User: The target is ribosome-binding factor A from Cystobacterineae: MTTHSRPERVGQEIQAAIGALLTRGELRDPRIGFITITGVKVSPDLRVAKVFYSMMGTDEEKKATQAGLDAAKPFVRRAVTSAVKLRVSPEVFFAFDASVGEGDKIDRLLREVRSKEGW

The starting minibinder is: SEDEARRLRRAARRALRRALRLARREGLSILETAFLYARLLAMADGSREARRFGYRIIRAINQGMTREEVREELRDDDPEVARLAMEVFEAIRQ

Backbone model:
């Protein structure tokens, strides 16, 4: 049986808040591809939130996504602080997590569709 | 607008048919199929609503949501959009 510490509970709330940002389309930077949030680790003093994300895509798409997320840090920090009702805004960092697998197959299929089917 | 909603629904169904065909051909996992679907939908309809729809499907699949959980999450959505999202979710999970 697992008990949840305050950093763990806050991490879960942050993950939900960022998921909502994604589903509402509020991360508008075109460099950000389709991602999923795989976890959030919050420091014991609640000053740092490390947000793990994953995606399927080429190395170029992954680099672009990281850059877009880095640029979005101030926005995400404000949205998370407001949504979770935190007195102290945590610093937000994004780290890639390879857990959803490589997207080479998906990328090849998309190129096929664009070239052969006129999408 | 109603025209935009109809475009989204047509794009969502077209993307689903193509994603399922490719998934079957290539032996894709359900998560791979969800990502492929969202990308195809975004190609077919570049709107923010299409992107949001794709994210919803990826999240539901990735989190392992039950049919009942997805239905509850869609409770306040436009009924036609909710029905379509449920249809897409169920089809990809099969």
């Amino acid at each position: 049986m697992t008990t949840h510490s305050r950093p763990e509970r806050v991490g879960q709330e942050i993950q939900a808040a960022i998921g909502a940002l994604l589903t509402r389309g509020e991360l508008r930077d075109p460099r950000i591809g389709f991602i999923t949030i795989t976890g959030v680790k919050v420091s014991p003093d609640l000053r740092v939130a490390k947000v793990f994300y994953s995606m399927m895509g080429t190395d170029e798409e992954k680099k672009a996504t990281q850059a877009g997320l880095d640029a979005a840090k101030p926005f995400v920090r404000r949205a998370v602080t407001s949504a979770v009702k935190l007195r102290v805004s945590p610093e937000v960092f994004f780290a890639f997590d390879a857990s959803v697998g490589e997207g080479d197959k998906i990328d090849r299929l998309l190129r096929e569709v664009r070239s052969k089917e006129g999408w | 607008s109603e025209d935009e909603a109809r475009r989204l629904r047509r794009a969502a169904r077209r993307a689903l048919r193509r994603a399922l065909r490719l998934a079957r051909r290539e032996g894709l996992s359900i998560l791979e199929t969800a990502f492929l679907y969202a990308r195809l939908l975004a190609m077919a309809d570049g709107s923010r609503e299409a992107r949001r729809f794709g994210y919803r499907i990826i999240r539901a699949i990735n989190q392992g949501m039950t049919r009942e959980e997805v239905r509850e999450e869609l409770r306040d959505d436009d009924p036609e959009v909710a029905r379509l999202a449920m249809e897409v979710f169920e089809a990809i999970r099969q």

Advisor: Every structure and effect here comes from comparing computed models, with nothing measured.

User: Does the binder variant L28H+A38Y+R51L show enhanced predicted affinity over the starting design?

Advisor: No, greatly diminished. In the parent, L28 packs against target K105, A38 and R51 lie against target F34, and R51 hydrogen-bonds to the target backbone at I32 and G33. The variant has no reliable pose, so its contacts are unknown. Tyrosine may crowd F34, but no substitution is isolated.

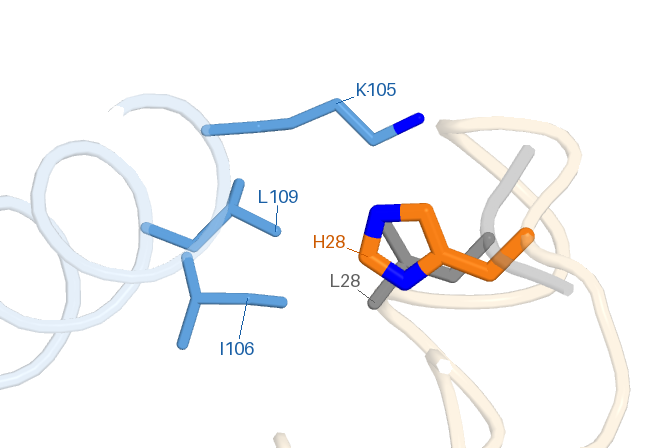
L28H near target K105, I106 and L109, with the old side chain gray, the new one orange and target residues blue. Here and below, any dashes link polar atoms that lie close in one sampled model; the text follows the consensus of the predictions, so the two can differ.

User: Hypothetically, would L36M make binding worse or better?

Advisor: Worse, in the model. Methionine meets the same target residues as leucine, I106, L109 and L110, so the contacts don't explain the loss. Perhaps branched, less flexible leucine fits this hydrophobic patch better.

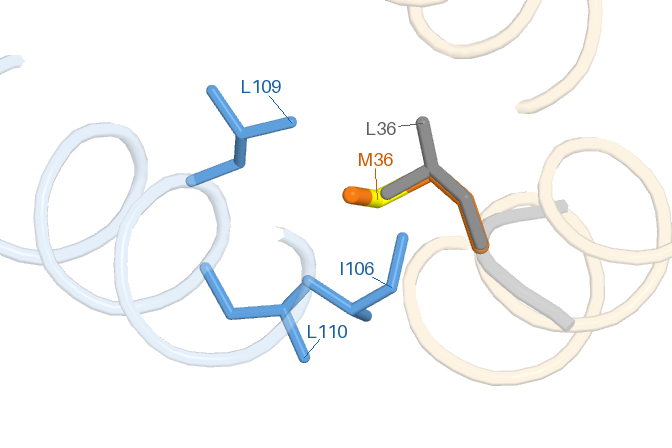
L36M with target I106, L109 and L110.

User: Say whether Y55Q+R59H raises predicted binding.

Advisor: It does, by a lot, and this variant becomes the parent. Like the tyrosine, Q55 touches target L22 and F34, but it leaves T23 and hydrogen-bonds to the backbone of I35 instead of G33. H59 keeps arginine's contact with target T23 and adds G19. The smaller pair may seat more closely, though the credit is shared.

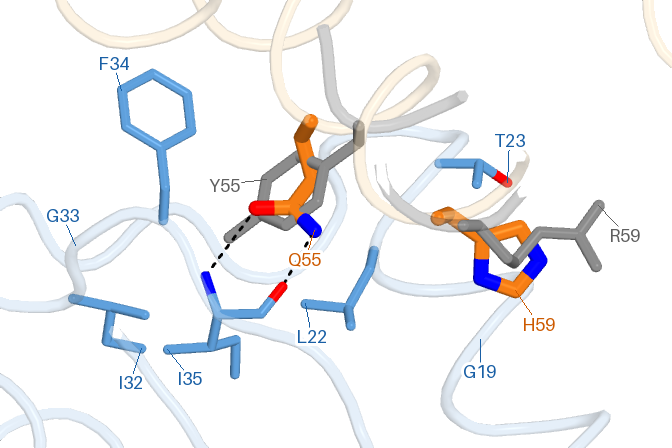
Y55Q+R59H with target G19, L22, T23 and I32 through I35.

User: Does A91G weaken the modelled interaction?

Advisor: No, it is essentially unaffected, and the parent stays. Neither residue makes steady contact with the target.

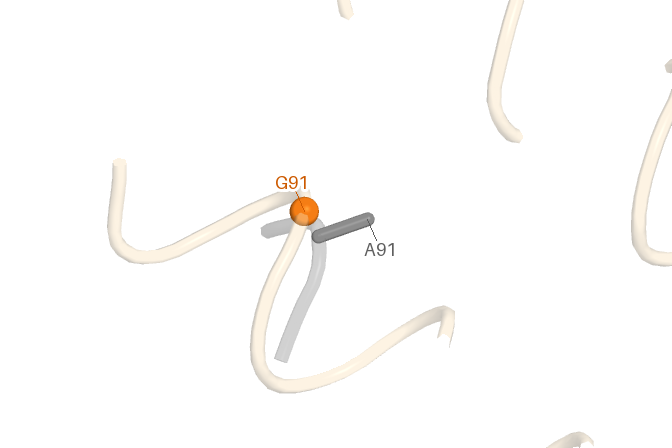
A91G, with no target residue close enough to draw.

User: Up, down or flat: how does R18I+P79A affect predicted binding?

Advisor: Flat. I18 still lies against target E117 and W119 but loses arginine's salt bridge to E117. Binder R14 picks one up, which may compensate. Position 79 makes no lasting contact either way.

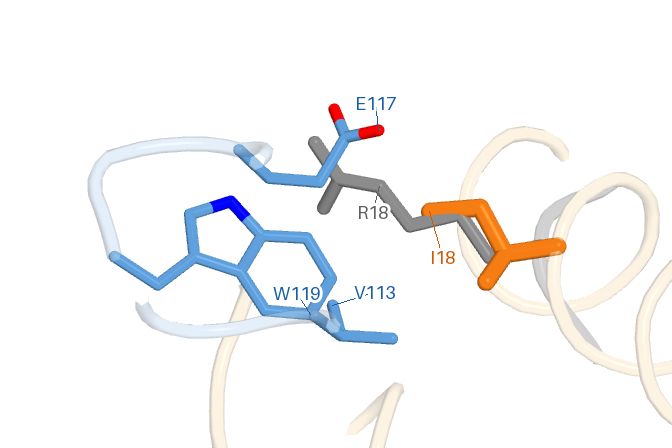
R18I with target V113, E117 and W119.

User: What is the net effect of R14K on computed binding?

Advisor: No net effect. Arginine rests on target W119 and lysine has no steady partner, suggesting that this contact is dispensable.

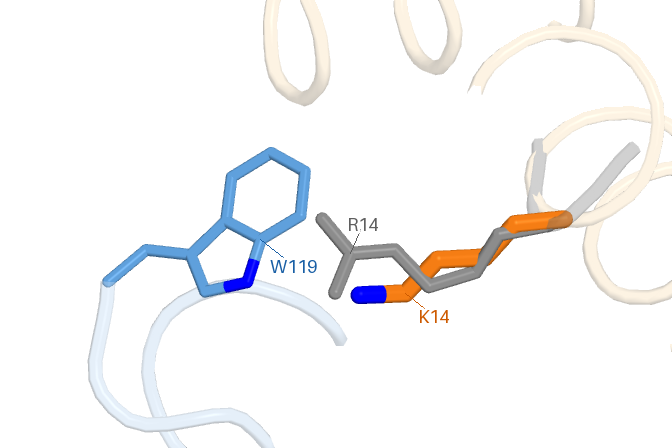
R14K beside target W119.

User: Is R14F+R25V+L40N expected to enhance affinity?

Advisor: No, to diminish it. F14 leaves target W119, and V25 loses the salt bridge to target E112. Where leucine touched target L110, V113 and W119, N40 reaches only W119. A polar amide in that hydrophobic cluster is a plausible cost, though not tested alone.

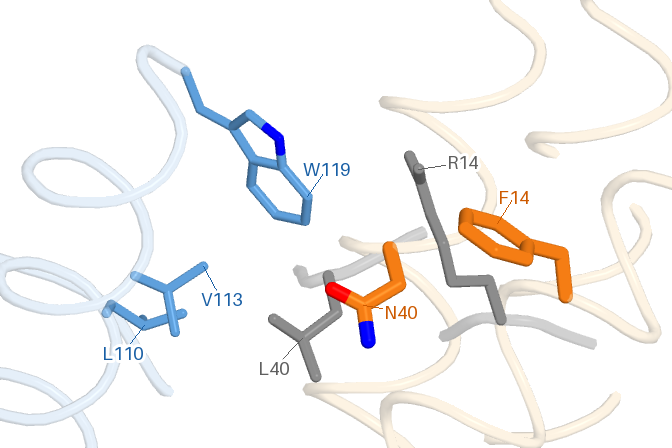
L40N and R14F with target L110, V113 and W119.

User: Would R18T+E26D+A44L make the modelled binding worse or better?

Advisor: Better, so all three carry forward. T18 keeps target W119 but gives up E117. D26 loses glutamate's salt bridge to target R108 and only grazes L109. L44 sits on W119, as alanine did. Leucine's larger surface may cover that ring better, but the mostly lost contacts don't explain the gain.

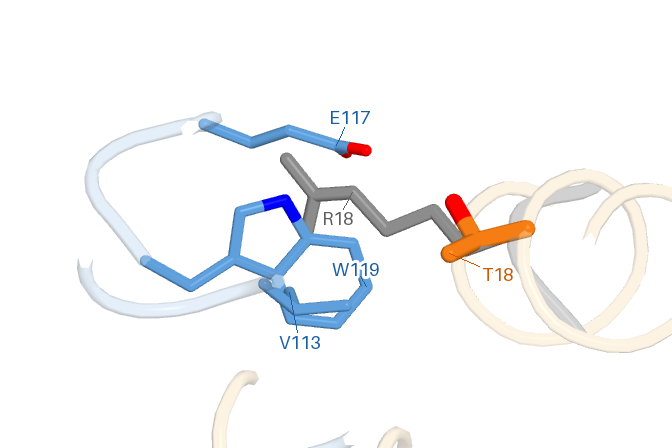
R18T with target V113, E117 and W119.

User: Does I30P+M86L raise predicted binding?

Advisor: It doesn't; binding is flat. Neither position engages the target steadily, before or after, and even proline appears tolerated at 30 in the second helix.

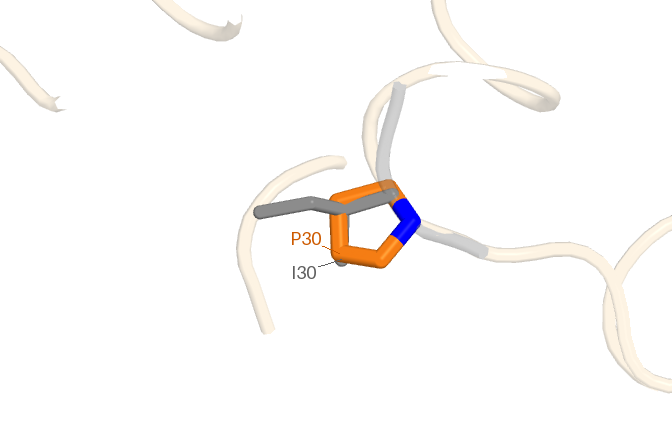
I30P, with no target residue near enough to show.

User: Does R21K+F35W+R52Q weaken the computed interaction?

Advisor: No, it is essentially unchanged. K21 loses the salt bridge to target E117. Q52 leaves target G25, stays against R24 and hydrogen-bonds to the T23 backbone. W35 keeps phenylalanine's contacts with target F34, I35, T36, M55 and M56 and adds V100, so a larger aromatic seems to fit.

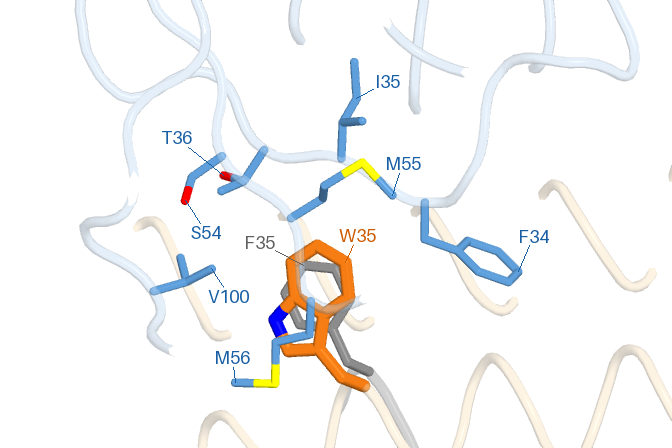
F35W with target F34, I35, T36, M55, M56 and V100.

User: Does R21N+F35M+L40Y send predicted binding up, down or leave it flat?

Advisor: Down, sharply. N21 loses target E117, and M35 retains only target M56 from the ring's broad footprint. Y40 keeps target V113 and hydrogen-bonds to E117, but leaves L110 and W119. Since the previous variant tolerates losing the R21 salt bridge, thinner packing at 35 and 40 is the likelier cause.

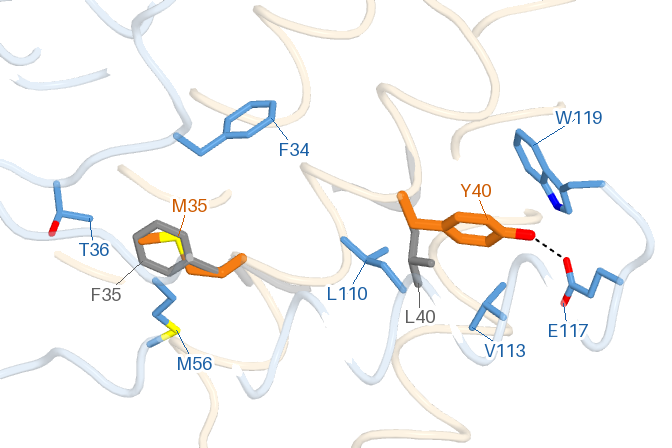
F35M and L40Y with target F34, M56, L110, V113, E117 and W119.

User: What net effect is expected from M43N+R51I+N62I?

Advisor: A large net loss in binding. N43 trades methionine's packing against target L110, R114 and W119 for a hydrogen bond to R114. I51 keeps target F34 but cannot bond to the I32 backbone. I62 still touches target T36 but loses the hydrogen bonds to T36 and I37. Any of these could contribute.

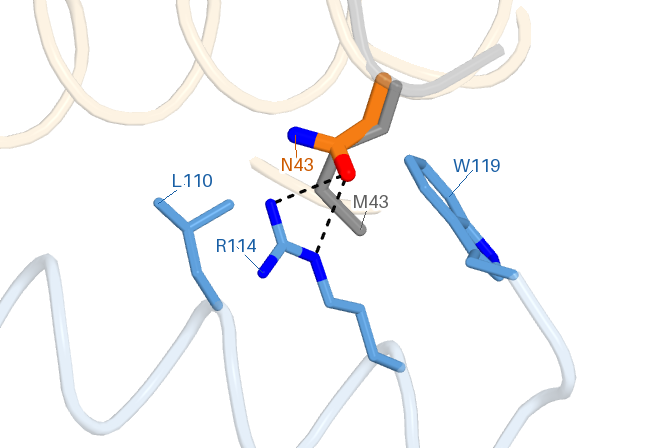
M43N with target L110, R114 and W119.

User: Does D26E+L44A+Q55Y show enhanced affinity in the model?

Advisor: No, diminished. All three restore starting residues. E26 regains fuller contact with target L109, and A44 still meets W119. Y55 keeps glutamine's contacts and adds a bond to the target G33 backbone. The contacts don't account for the drop, but it fits the earlier gains from moving away from these residues.

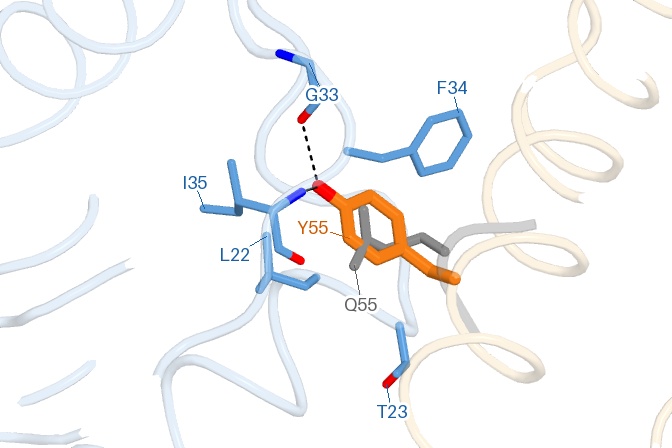
Q55Y with target L22, T23, G33, F34 and I35.

User: Would N62A be predicted to make binding worse or better?

Advisor: Better, and it joins the parent. Alanine still rests on target T36 but gives up asparagine's hydrogen bonds to T36 and the I37 backbone. Neighboring binder Q63 takes over both, so the small side chain probably makes room for it.

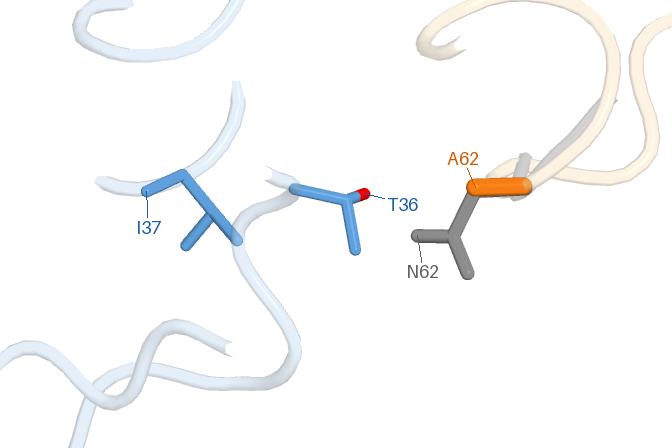
N62A with target T36 and I37.

User: Say whether F35H+A62V raises modelled binding.

Advisor: It doesn't; it lowers it greatly. The smaller, more polar H35 keeps target M56 but loses F34 and M55. V62 touches target T36 as alanine did, yet binder Q63 loses both hydrogen bonds, perhaps crowded out by the branched side chain.

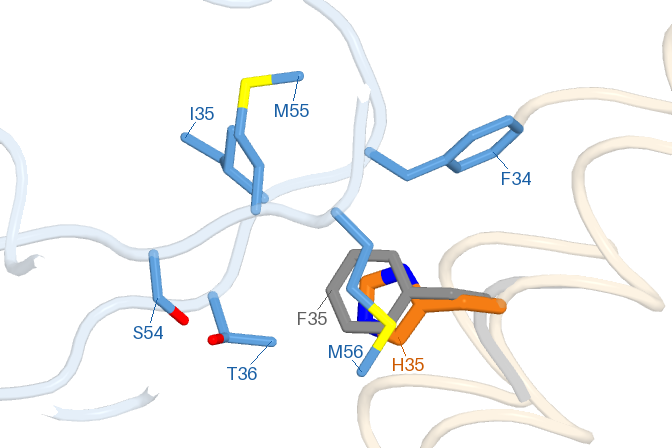
F35H with target F34, T36, M55 and M56.

User: Is M43R+L44A+R51Q predicted to weaken the interaction?

Advisor: No, it stays about the same. R43 keeps target W119 and adds packing and a backbone hydrogen bond at L110, although it sits near the like-charged R114. A44 only brushes W119. Q51 loses the bond to target I32 and most contact with F34. Arginine's long chain may stand in for methionine, and gains may offset losses.

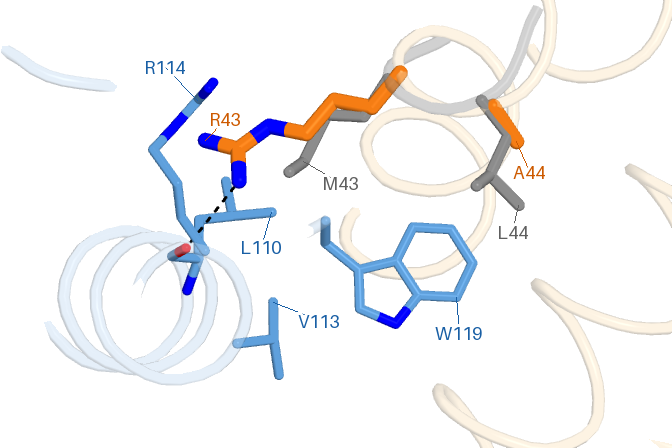
M43R and L44A with target L110, V113, R114 and W119.

User: Up, down or flat: what does the model give for R14V+A38L+R56K?

Advisor: Down. V14 keeps target W119, and K56 packs against and hydrogen-bonds to target T23, which arginine hardly reached. L38 still touches target F34, but binder R39, A42 and I58 all lose it, suggesting that leucine pushes the ring away from them.

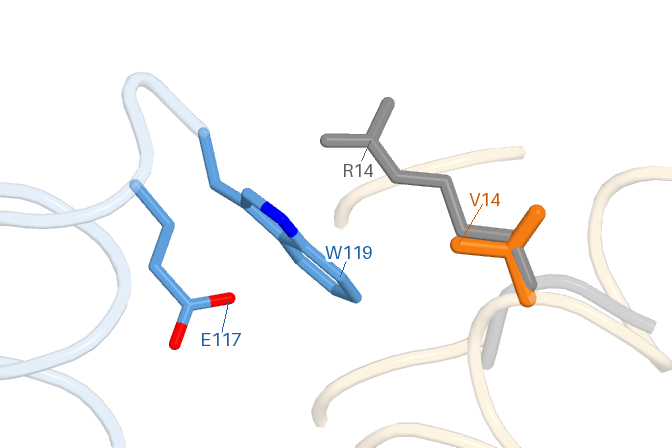
R14V with target E117 and W119.

User: What is the net predicted effect of F35V+Q55F?

Advisor: A large net loss, with a shifted pose. V35 leaves target F34, M55 and M56 for V100 and I106. F55 loses target L22 and glutamine's backbone bond to I35, and now touches the residues that binder F35 held. The new ring may be filling the vacancy and pulling the binder out of register.

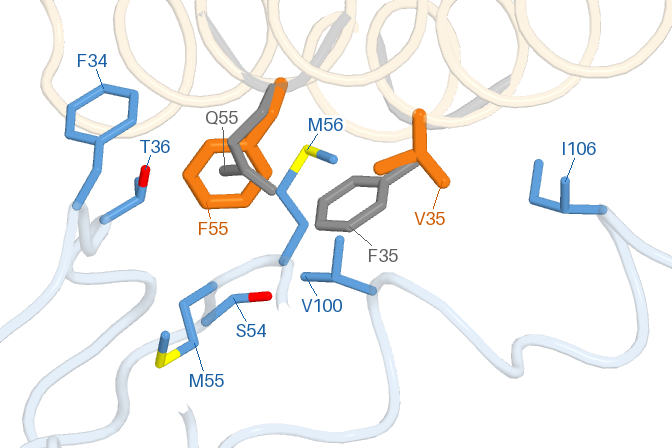
Q55F and F35V with target F34, M55, M56, V100 and I106, the old binder laid onto the new pose.

User: Does R25K+L31I+A38M show enhanced computed affinity?

Advisor: No, strongly diminished. K25 loses the salt bridge to target E112, while I31 keeps leucine's contacts with target M56 and V100. M38 touches target F34, but binder R39 loses it. Crowding at 38 is again plausible, although the lost salt bridge may also matter.

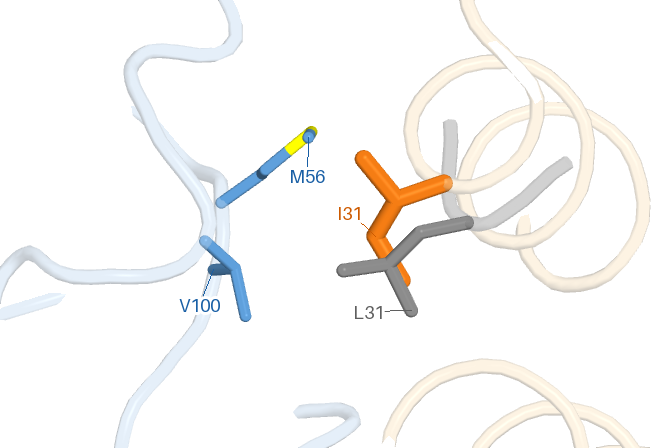
L31I with target M56 and V100.

User: Which design comes out best, and what does this target want?

Advisor: The best carries R18T+E26D+A44L+Y55Q+R59H+N62A and is predicted to bind far better than the start, with a confidently modelled interface. Its sequence is: SEDEARRLRRAARRALRTALRLARRDGLSILETAFLYARLLAMLDGSREARRFGQRIIHAIAQGMTREEVREELRDDDPEVARLAMEVFEAIRQ

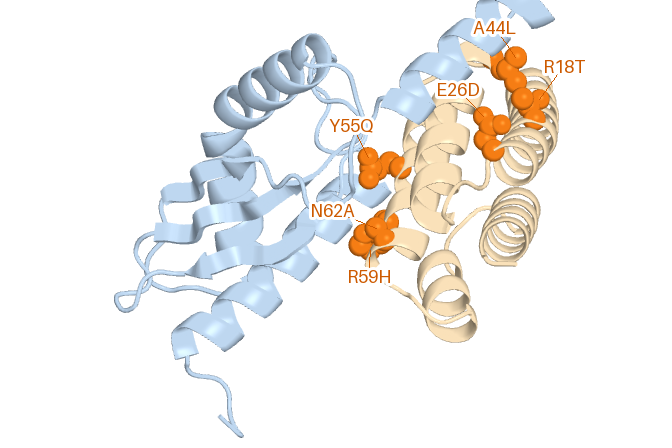
The final complex, with the target pale blue, the binder pale orange and side chains that differ from the start as orange spheres.

The predictions favor enclosing target F34 between the binder's second and third helices. That means a large aromatic, phenylalanine or tryptophan, at binder 35, which also covers target M55 and M56, and a small alanine at 38. Every variant with a smaller residue at 35 or a larger one at 38 fares worse, though always alongside other substitutions.

On the target's helical patch of I106, L109, L110 and V113, and on nearby W119, they favor binder leucines at 36 and 40 and a long side chain at 43. Leucine at 44 belongs to an improved variant, but alanine can be tolerated. Methionine at 36, asparagine or tyrosine at 40, and asparagine at 43 look best avoided.

Along the target's strand, they favor binder Q55 bonding to the I35 backbone, paired with H59 against G19 and T23, and a small residue at 62 that lets Q63 reach T36 and I37. Aromatics at 55 and branched residues at 62 appear in poorer variants. At the edge, binder R25 may be worth keeping for target E112, whereas the arginines at 14, 18 and 21 seem replaceable.